Editing an antibody Fv against a clostridial HPr

The target was the phosphocarrier protein HPr from Clostridia: MLNKKFTIISAEGLHLRTAGILANELCKYDCDSEILYKGDMINAKSLLNIMAACIKCGDEIELQCNGIDEKEAIEKAEKLIASDFNVD

The starting Fv, with its heavy chain (HC) and light chain (LC) each numbered sequentially: VH: DVQLVESGGGLVQPGGSRKLSCAASGFTFSFYIMHWVRQAPEMGLEWVAYISAESNAIYYGDTVKGRFTISRDNPKNTLFLQMTSLRSEDTAMYYCARRTDGEYYDYRIFAYWGQGTSVTVSS VL: NIMLTQSPSSLAVSAGERVTMSCKSTQSLLDELKQRNYLAWYQQKPGQSPKLLIYWASNRDSGVPDRFTGSGSGTDFTLTINSVQPEDLAVYYCHQFDGLRTFGGGTKLEIK

Computed backbone of the complex, before any changes:
């Protein structure tokens, strides 16, 4: 199991577009992927669950990945957040 | 409809090589983890290999590690299994497999299988 | 690696009878946090590819008849067919998906 903290700097937070990108990219991996936010465990592969959490710009989240490809999943999430969800 | 079609099987001598293909259609192939699973005659199923959607995570079963290479060509919707140093124990029907649909299911569960391609390793 | 042992290796019953078959794991498949077991059951009819029946040990896949019931937790799991039909002639495999995958050796069901 790997954990990493991220600060969300997107002006929209994790909402609609950014939540959709994060969920879709994490769905490409086998490991369990969950967001710890304000005491809640959120399914990071579910657009609806991420949106329901109302994660805002400036908020800190912790992503937990547990499974055989947990390292690759965390690295992908890091790249997404660092690029402000700029996918080609 | 999801379709997976394996090809490239046949008769091969011990120590030989063979490359299997799996043509995928009916879904966005580049979004999905893919697997190879094999079934020997009168024997059970054996998971062979895993490849992540972007090929950045790759894992093998112990019996094939170091001899088999899984790969994919996402623009062509094709999965591959390069087999080398083949042994009689590798004689099997080879299936490609994909996870179930929807976020409700665990994405680690196989729901779609091809028809298989047969590999026979015999002198 | 997590090994799965299925028993019996084969059995034959009459249509309408209840059948149970066992799958035992060398290590617990229970996720304590989620309270879910990383175990599935597959059906393979003669000449066909395997078909998913049960996931998370007890959840029927879409379209699977009610006569199929998965139960158990941890290391001991059971597939039950409560009124066997002629079309249930198949080999049944348990499968674990906790990390690297493995399958049980199968239970062959024949209908008299």
């Amino acid at each position: 199991m790997l954990n990493k903290k991220f600060t969300i700097i997107s002006a929209e937070g994790l909402h609609l577009r950014t939540a959709g990108i994060l969920a879709n990219e994490l769905c490409k991996y086998d490991c369990d992927s969950e967001i710890l936010y304000k005491g809640d465990m959120i399914n990071a592969k579910s657009l609806l669950n991420i949106m329901a959490a109302c994660i805002k710009c400036g908020d800190e989240i912790e992503l937990q990945c547990n499974g055989i490809d947990e390292k690759e999943a965390i690295e992908k999430a890091e790249k997404l957040i660092a690029s402000d969800f700029n996918v080609d | 409809d999801v379709q997976l079609v394996e090809s490239g099987g046949g008769l091969v001598q011990p120590g030989g090589s063979r490359k299997l293909s799996c043509a995928a259609s009916g879904f966005t192939f580049s979004f999905y983890i893919m697997h190879w699973v094999r079934q020997a005659p009168e024997m059970g199923l054996e998971w062979v290999a895993y490849i992540s959607a972007e090929s950045n995570a790759i894992y093998y079963g112990d019996t094939v590690k170091g001899r088999f290479t899984i790969s994919r060509d996402n623009p062509k919707n094709t999965l591959f299994l390069q087999m080398t140093s083949l042994r009689s124990e590798d004689t099997a029907m080879y299936y490609c497999a994909r996870r179930t649909d929807g976020e409700y299911y665990d994405y680690r569960i196989f729901a779609y299988w091809g028809q298989g391609t047969s590999v026979t390793v015999s002198s | 690696n997590i090994m799965l042992t299925q028993s019996p290796s084969s059995l034959a019953v009459s249509a309408g009878e209840r059948v149970t078959m066992s799958c035992k794991s060398t290590q617990s498949l229970l996720d304590e946090l989620k309270q879910r077991n990383y175990l599935a059951w597959y059906q393979q009819k003669p000449g066909q590819s395997p078909k998913l029946l049960i996931y998370w040990a007890s959840n029927r896949d879409s379209g699977v008849p009610d006569r199929f019931t998965g139960s158990g937790s941890g290391t001991d799991f059971t597939l039950t067919i409560n009124s066997v039909q002629p079309e249930d002639l198949a080999v049944y495999y348990c499968h674990q998906f906790d990390g690297l995958r493995t399958f049980g050796g199968g239970t062959k069901l024949e209908i008299k």

Every structure and outcome here was computed, and none was measured at the bench.

The first mutant was HC F31Y/E54L. HC Phe31, in CDR-H1, rested against the target's Lys28, while HC Glu54, in CDR-H2, formed salt bridges with target Lys28 and Lys76 and sat close to the like-charged Glu25. The pair came out far behind the starting design in the prediction, and was dropped. The mutant could not be placed reliably, so there were no new contacts to read. Taking a carboxylate away from those lysines is a plausible cause, but the tyrosine may share the blame.

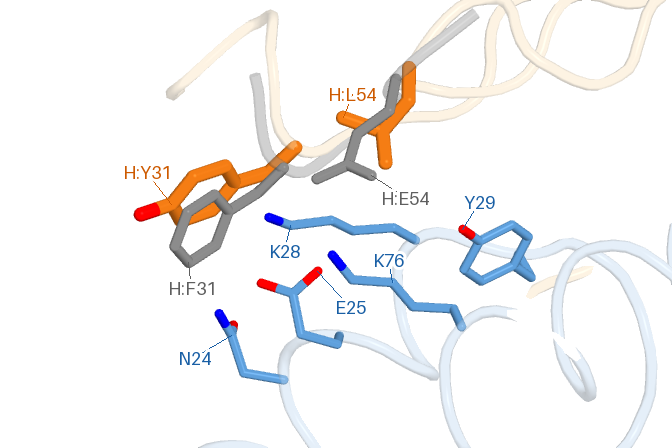
HC F31Y/E54L near target Glu25, Lys28 and Lys76, with old side chains in gray, new ones in orange and target residues in blue. In every panel, a dashed line is a polar contact in that particular model; the discussion ignores those that don't recur across predictions.

HC S52D changed a CDR-H2 serine that only grazed target Lys28. It was predicted to bind worse, and the starting design remained the incumbent. Again the modelled pose was too uncertain to interpret. An aspartate near a lysine can look attractive, but this one may have been too large for the spot, or too near the target's acidic Glu72.

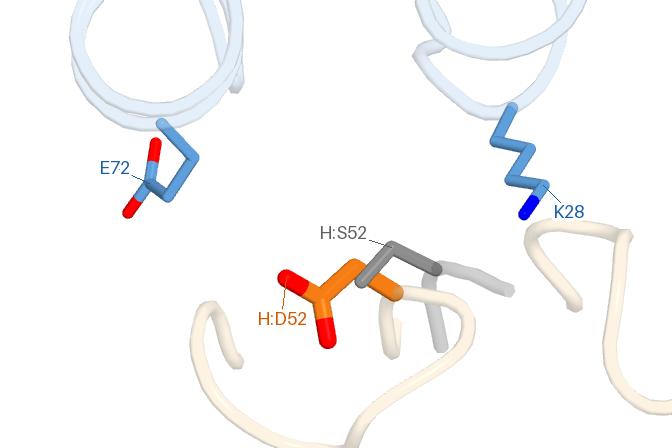
HC S52D with target Lys28 and Glu72.

Next came LC D31R, in CDR-L1, where the aspartate lay close to the target's Asp32. This mutant outperformed in silico and became the incumbent. LC Arg31 formed a salt bridge with Asp32, leaned on target Asn66 and hydrogen-bonded to its backbone. LC Lys34 gave up its own bridge to Asp32, while HC Arg108 gained one to target Asp30. The likely explanation is that a repulsion had been turned into an attraction on an acidic stretch of the target.

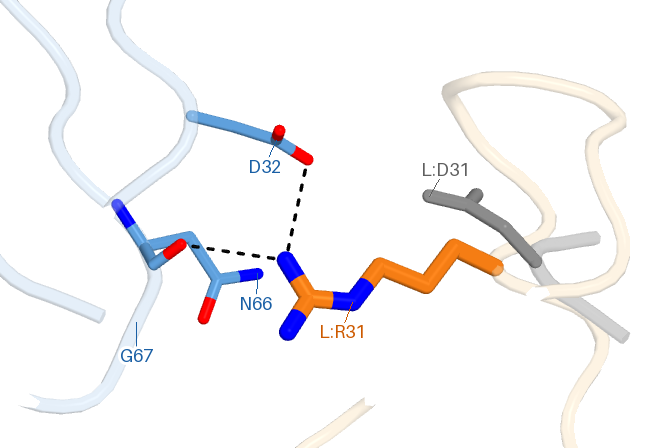
LC D31R with target Asp32, Asn66 and Gly67.

HC Y107T shrank a CDR-H3 tyrosine that lay against target Lys45. The prediction was essentially unchanged, and the edit was not kept. The threonine still touched Lys45 and added a hydrogen bond to it, and LC Lys34 recovered its bridge to target Asp32. A small polar side chain could apparently stand in for the ring.

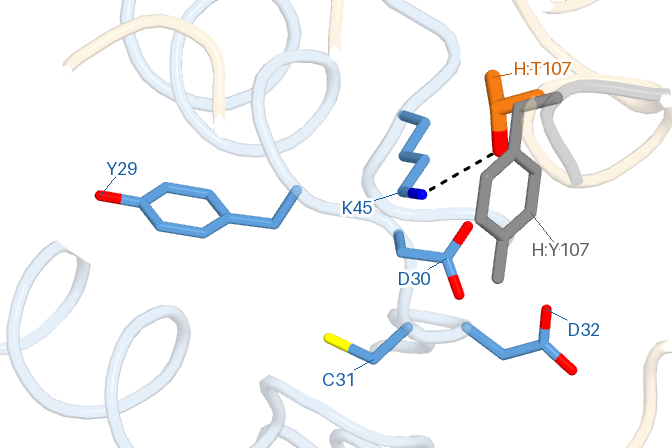
HC Y107T with target Asp30, Cys31, Asp32 and Lys45.

In the same loop, HC Y104L replaced a tyrosine that just brushed target Asn43. It finished level with the incumbent in silico and was set aside. The leucine settled against target Leu48, a reasonable hydrophobic pairing, but perhaps too peripheral to matter.

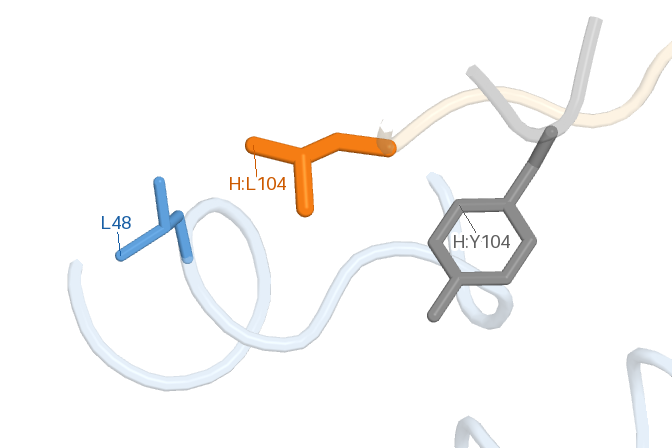
HC Y104L beside target Leu48, with the old binder laid onto the new pose.

HC A57P altered a CDR-H2 alanine in contact with target Glu72. It was predicted to bind far worse and was discarded. The proline touched both Asp69 and Glu72 of the target, but neighbouring HC Asn56 lost its hydrogen bond to target Tyr29. Proline restricts the backbone and has no amide hydrogen, so it may have bent the loop out of a useful shape.

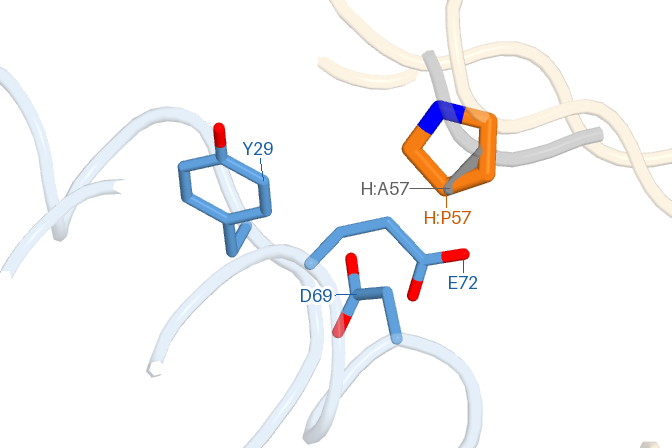
HC A57P with target Tyr29, Asp69 and Glu72.

LC R101H swapped out the CDR-L3 arginine that formed a salt bridge with target Asp30. The mutant underperformed badly in silico, leaving the incumbent in place. The histidine hardly reached Asp30, and the pose shifted. HC Arg108 lost its bridge to the same aspartate, HC Ile33 came off target Lys28, and LC Arg31 lost its hydrogen bond to the backbone of target Asn66. Histidine is shorter and mostly uncharged, and the spread of the losses suggested that the arginine helped hold both chains in position.

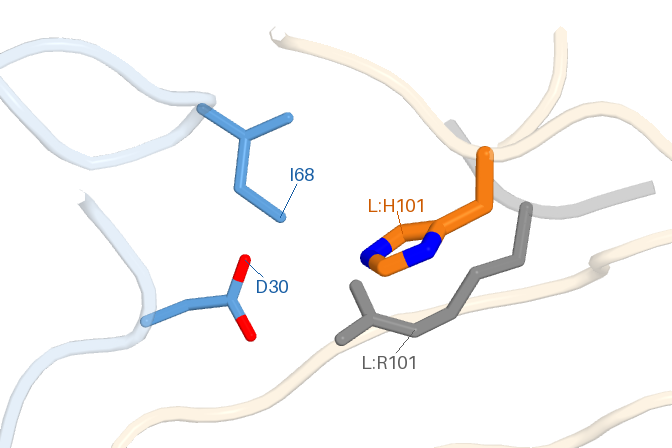
LC R101H with target Asp30 and Ile68.

HC I33P changed a CDR-H1 isoleucine that lay across target Lys28, Tyr29 and Asp30. It came out ahead in the prediction and was carried forward. The proline itself kept only the Lys28 contact, but hydrogen bonds appeared around it: HC His35 to Asp30, HC Tyr50 to the backbone of Asp30, and the backbone of HC Ala53 to that of Lys28. HC Glu54 lost its bridge to target Lys76, and LC Arg31 its hydrogen bond to target Asn66. The compact ring probably let the target settle closer to these polar neighbours than the branched isoleucine had allowed.

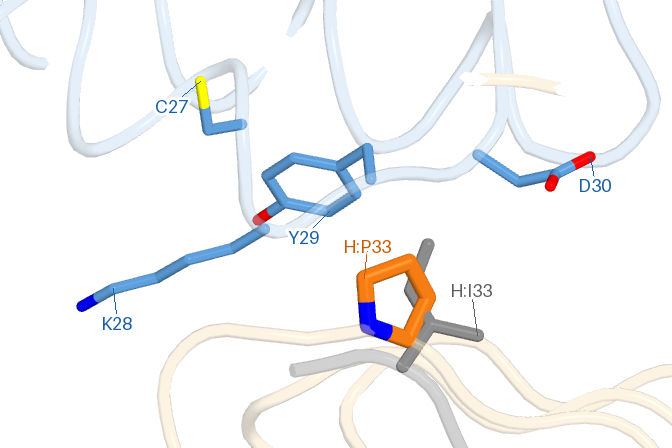
HC I33P with target Lys28, Tyr29 and Asp30.

HC F31M returned to the CDR-H1 phenylalanine, which by then made only glancing contact with target Cys27 and Lys28. The edit was expected to help, and this mutant took over as the incumbent. The methionine lay against target Asn24 and Lys28, although HC Arg108 slipped off target Asp32. A flexible, unbranched side chain likely followed the surface of this helix better than a rigid ring.

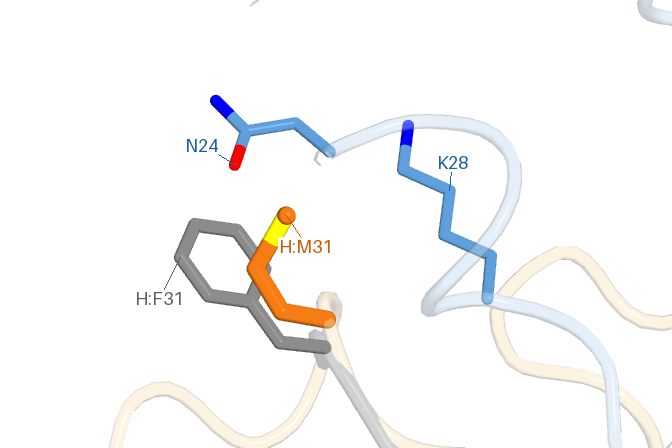
HC F31M with target Asn24 and Lys28.

The next mutant combined HC S52T with LC L33N. HC Ser52 now sat against target Tyr29, whereas LC Leu33, in CDR-L1, had no consistent contact with the target. Together the edits fell far behind in the prediction, and neither was kept. The threonine touched target Tyr29 and Asp69, and the asparagine found no lasting partner. HC Tyr59 came away from target Glu72, HC Tyr107 from Cys27, and HC Arg108 from the backbone of Asp30. Crowding at HC position 52 would fit the earlier aspartate result, but an effect of the LC edit could not be excluded.

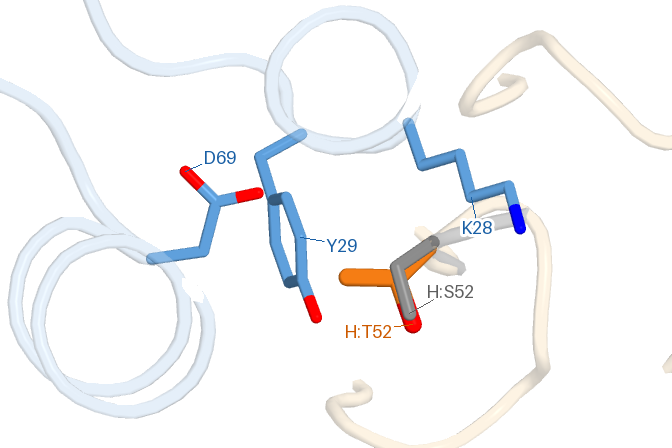
HC S52T with target Lys28, Tyr29 and Asp69.

LC L100Y enlarged a CDR-L3 leucine that rested on target Ile68. It made no real difference to predicted binding, so the leucine stayed. The tyrosine covered the same isoleucine, while HC Arg108 regained contact with target Asp32 and HC Tyr107 left target Cys27. Either side chain seemed to supply enough nonpolar surface.

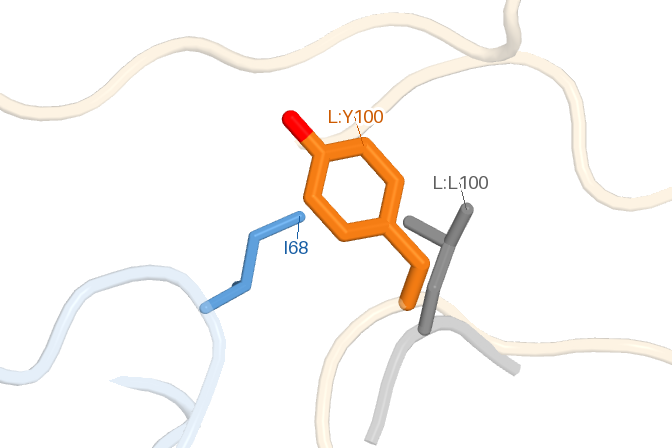
LC L100Y with target Ile68.

HC R99W was then paired with LC R31K. HC Arg99, at the base of CDR-H3, hydrogen-bonded to the backbone of target Cys27, and LC Arg31 bridged to target Asp32 and touched Asn66. The mutant underperformed in silico and was dropped. The tryptophan lay against target Tyr29 and Asp30 without the hydrogen bond, and the lysine only skimmed Asn66, with no salt bridge. HC Trp47 gained contact with target Ile68, but HC Glu103 lost its hydrogen bond to target Ser46. The added packing seemingly failed to repay the lost polar contacts, though the cost could not be divided between the edits.

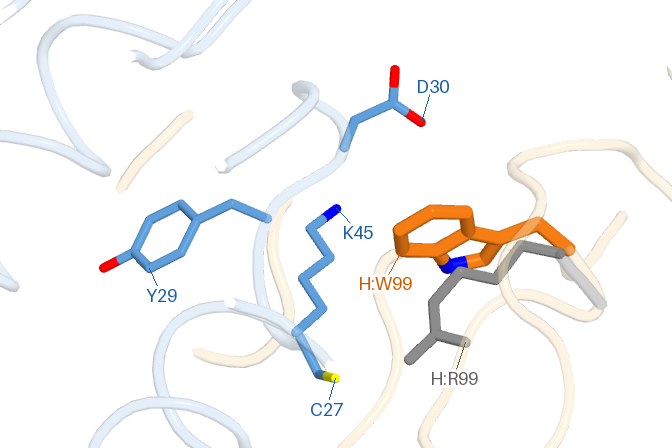
HC R99W with target Cys27, Tyr29, Asp30 and Lys45.

LC R101T put a small polar residue in place of the arginine bridging to target Asp30. It was expected to hurt severely, and the incumbent stood. The threonine made no stable contact with the target. HC Tyr50 lost its hydrogen bond to the backbone of Asp30, and HC Tyr59 left target Asp69. Gains elsewhere, including a restored bridge from HC Glu54 to target Lys76, did not compensate. As with histidine, the missing reach and positive charge were the likely problem.

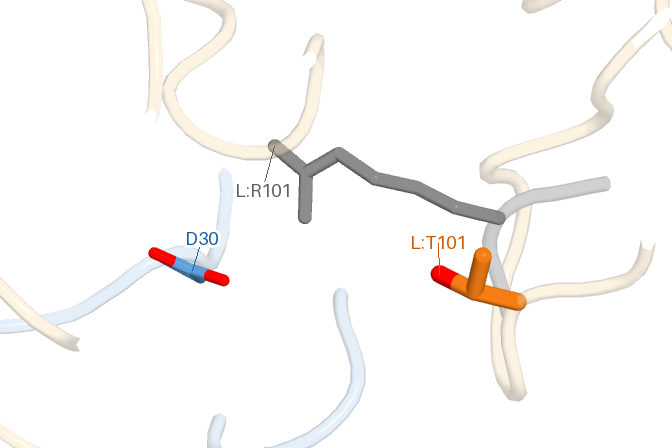
LC R101T with target Asp30.

HC R99K replaced the arginine bonded to the backbone of target Cys27, this time as a single edit. It was predicted to bind worse and was not adopted. The lysine lacked that hydrogen bond and sat near the like-charged target Lys45, and LC Arg31 lost its bridge to target Asp32. Positive charge alone was apparently insufficient. Neither lysine nor tryptophan had reproduced the backbone bond, which pointed to the length and geometry of arginine's guanidinium group.

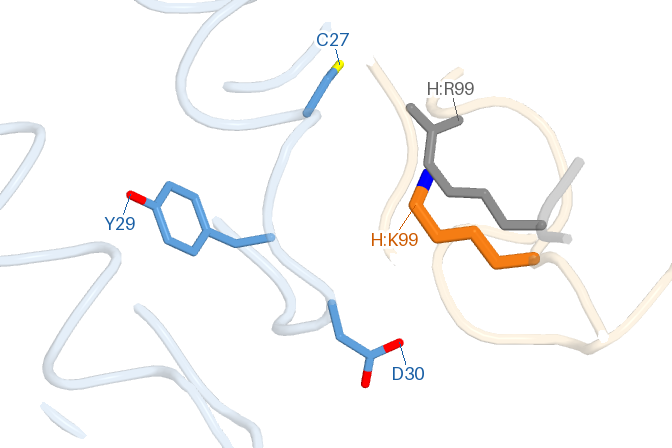
HC R99K with target Cys27, Tyr29 and Asp30.

HC N56D/Y105D introduced aspartates into CDR-H2 and CDR-H3. HC Asn56 touched and hydrogen-bonded to target Tyr29, while HC Tyr105 had no regular partner on the target. The mutant came out ahead in the prediction and became the incumbent. HC Asp56 preserved both interactions with Tyr29, and HC Asp105 only brushed target Asn43. HC Glu54 regained its bridge to target Lys76, and HC Asp106 no longer sat close to the like-charged target Asp32, although HC Glu103 lost its bond to target Ser46. Better electrostatics may have contributed, but the contacts gave no clear explanation, and neither edit was tested alone.

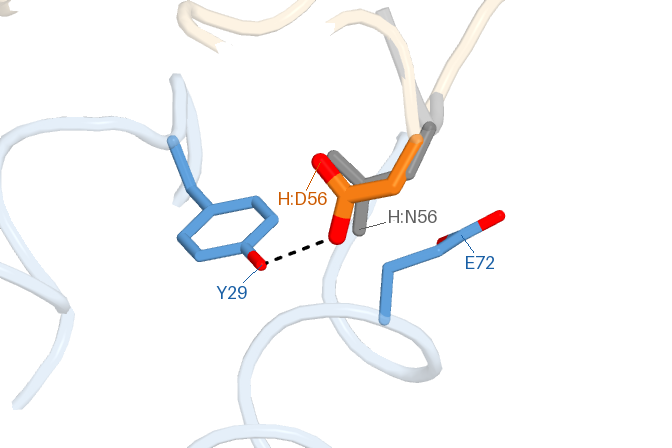
HC N56D with target Tyr29 and Glu72.

That mutant was the best design overall, carrying HC F31M/I33P/N56D/Y105D and LC D31R. It was predicted to bind far better than the starting Fv, with a confidently modelled interface.

Its sequence was: VH: DVQLVESGGGLVQPGGSRKLSCAASGFTFSMYPMHWVRQAPEMGLEWVAYISAESDAIYYGDTVKGRFTISRDNPKNTLFLQMTSLRSEDTAMYYCARRTDGEYDDYRIFAYWGQGTSVTVSS VL: NIMLTQSPSSLAVSAGERVTMSCKSTQSLLRELKQRNYLAWYQQKPGQSPKLLIYWASNRDSGVPDRFTGSGSGTDFTLTINSVQPEDLAVYYCHQFDGLRTFGGGTKLEIK

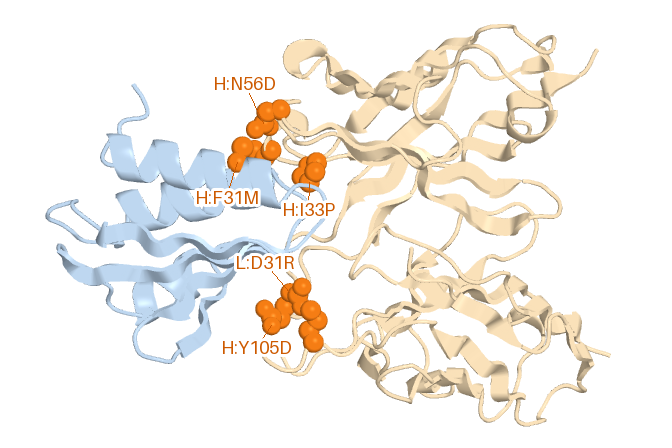
The whole final complex, with the target in pale blue, the binder in pale orange and side chains that differ from the start as orange spheres.

For this target, the predictions favored positive charge facing the acidic run of Asp30, Asp32 and Glu34. Arginine at LC 101, opposite Asp30, was the clearest requirement, and arginine beat aspartate at LC 31, opposite Asp32. HC Arg108 and LC Lys34 completed that charged face, though neither was edited. Along target Asn24 to Asp30, the preference was for close fit and hydrogen bonding: flexible methionine at HC 31, compact proline at HC 33, arginine at HC 99 for the Cys27 backbone, and a hydrogen-bonding partner for Tyr29 at HC 56. Target Ile68 accepted leucine or tyrosine at LC 100, and the swaps at HC 104 and 107 mattered little.

The predictions argued against shorter or neutral residues at LC 101, lysine at HC 99 and proline at HC 57. More tentatively, they favored keeping a small serine at HC 52 and a glutamate at HC 54, facing target Lys28 and Lys76.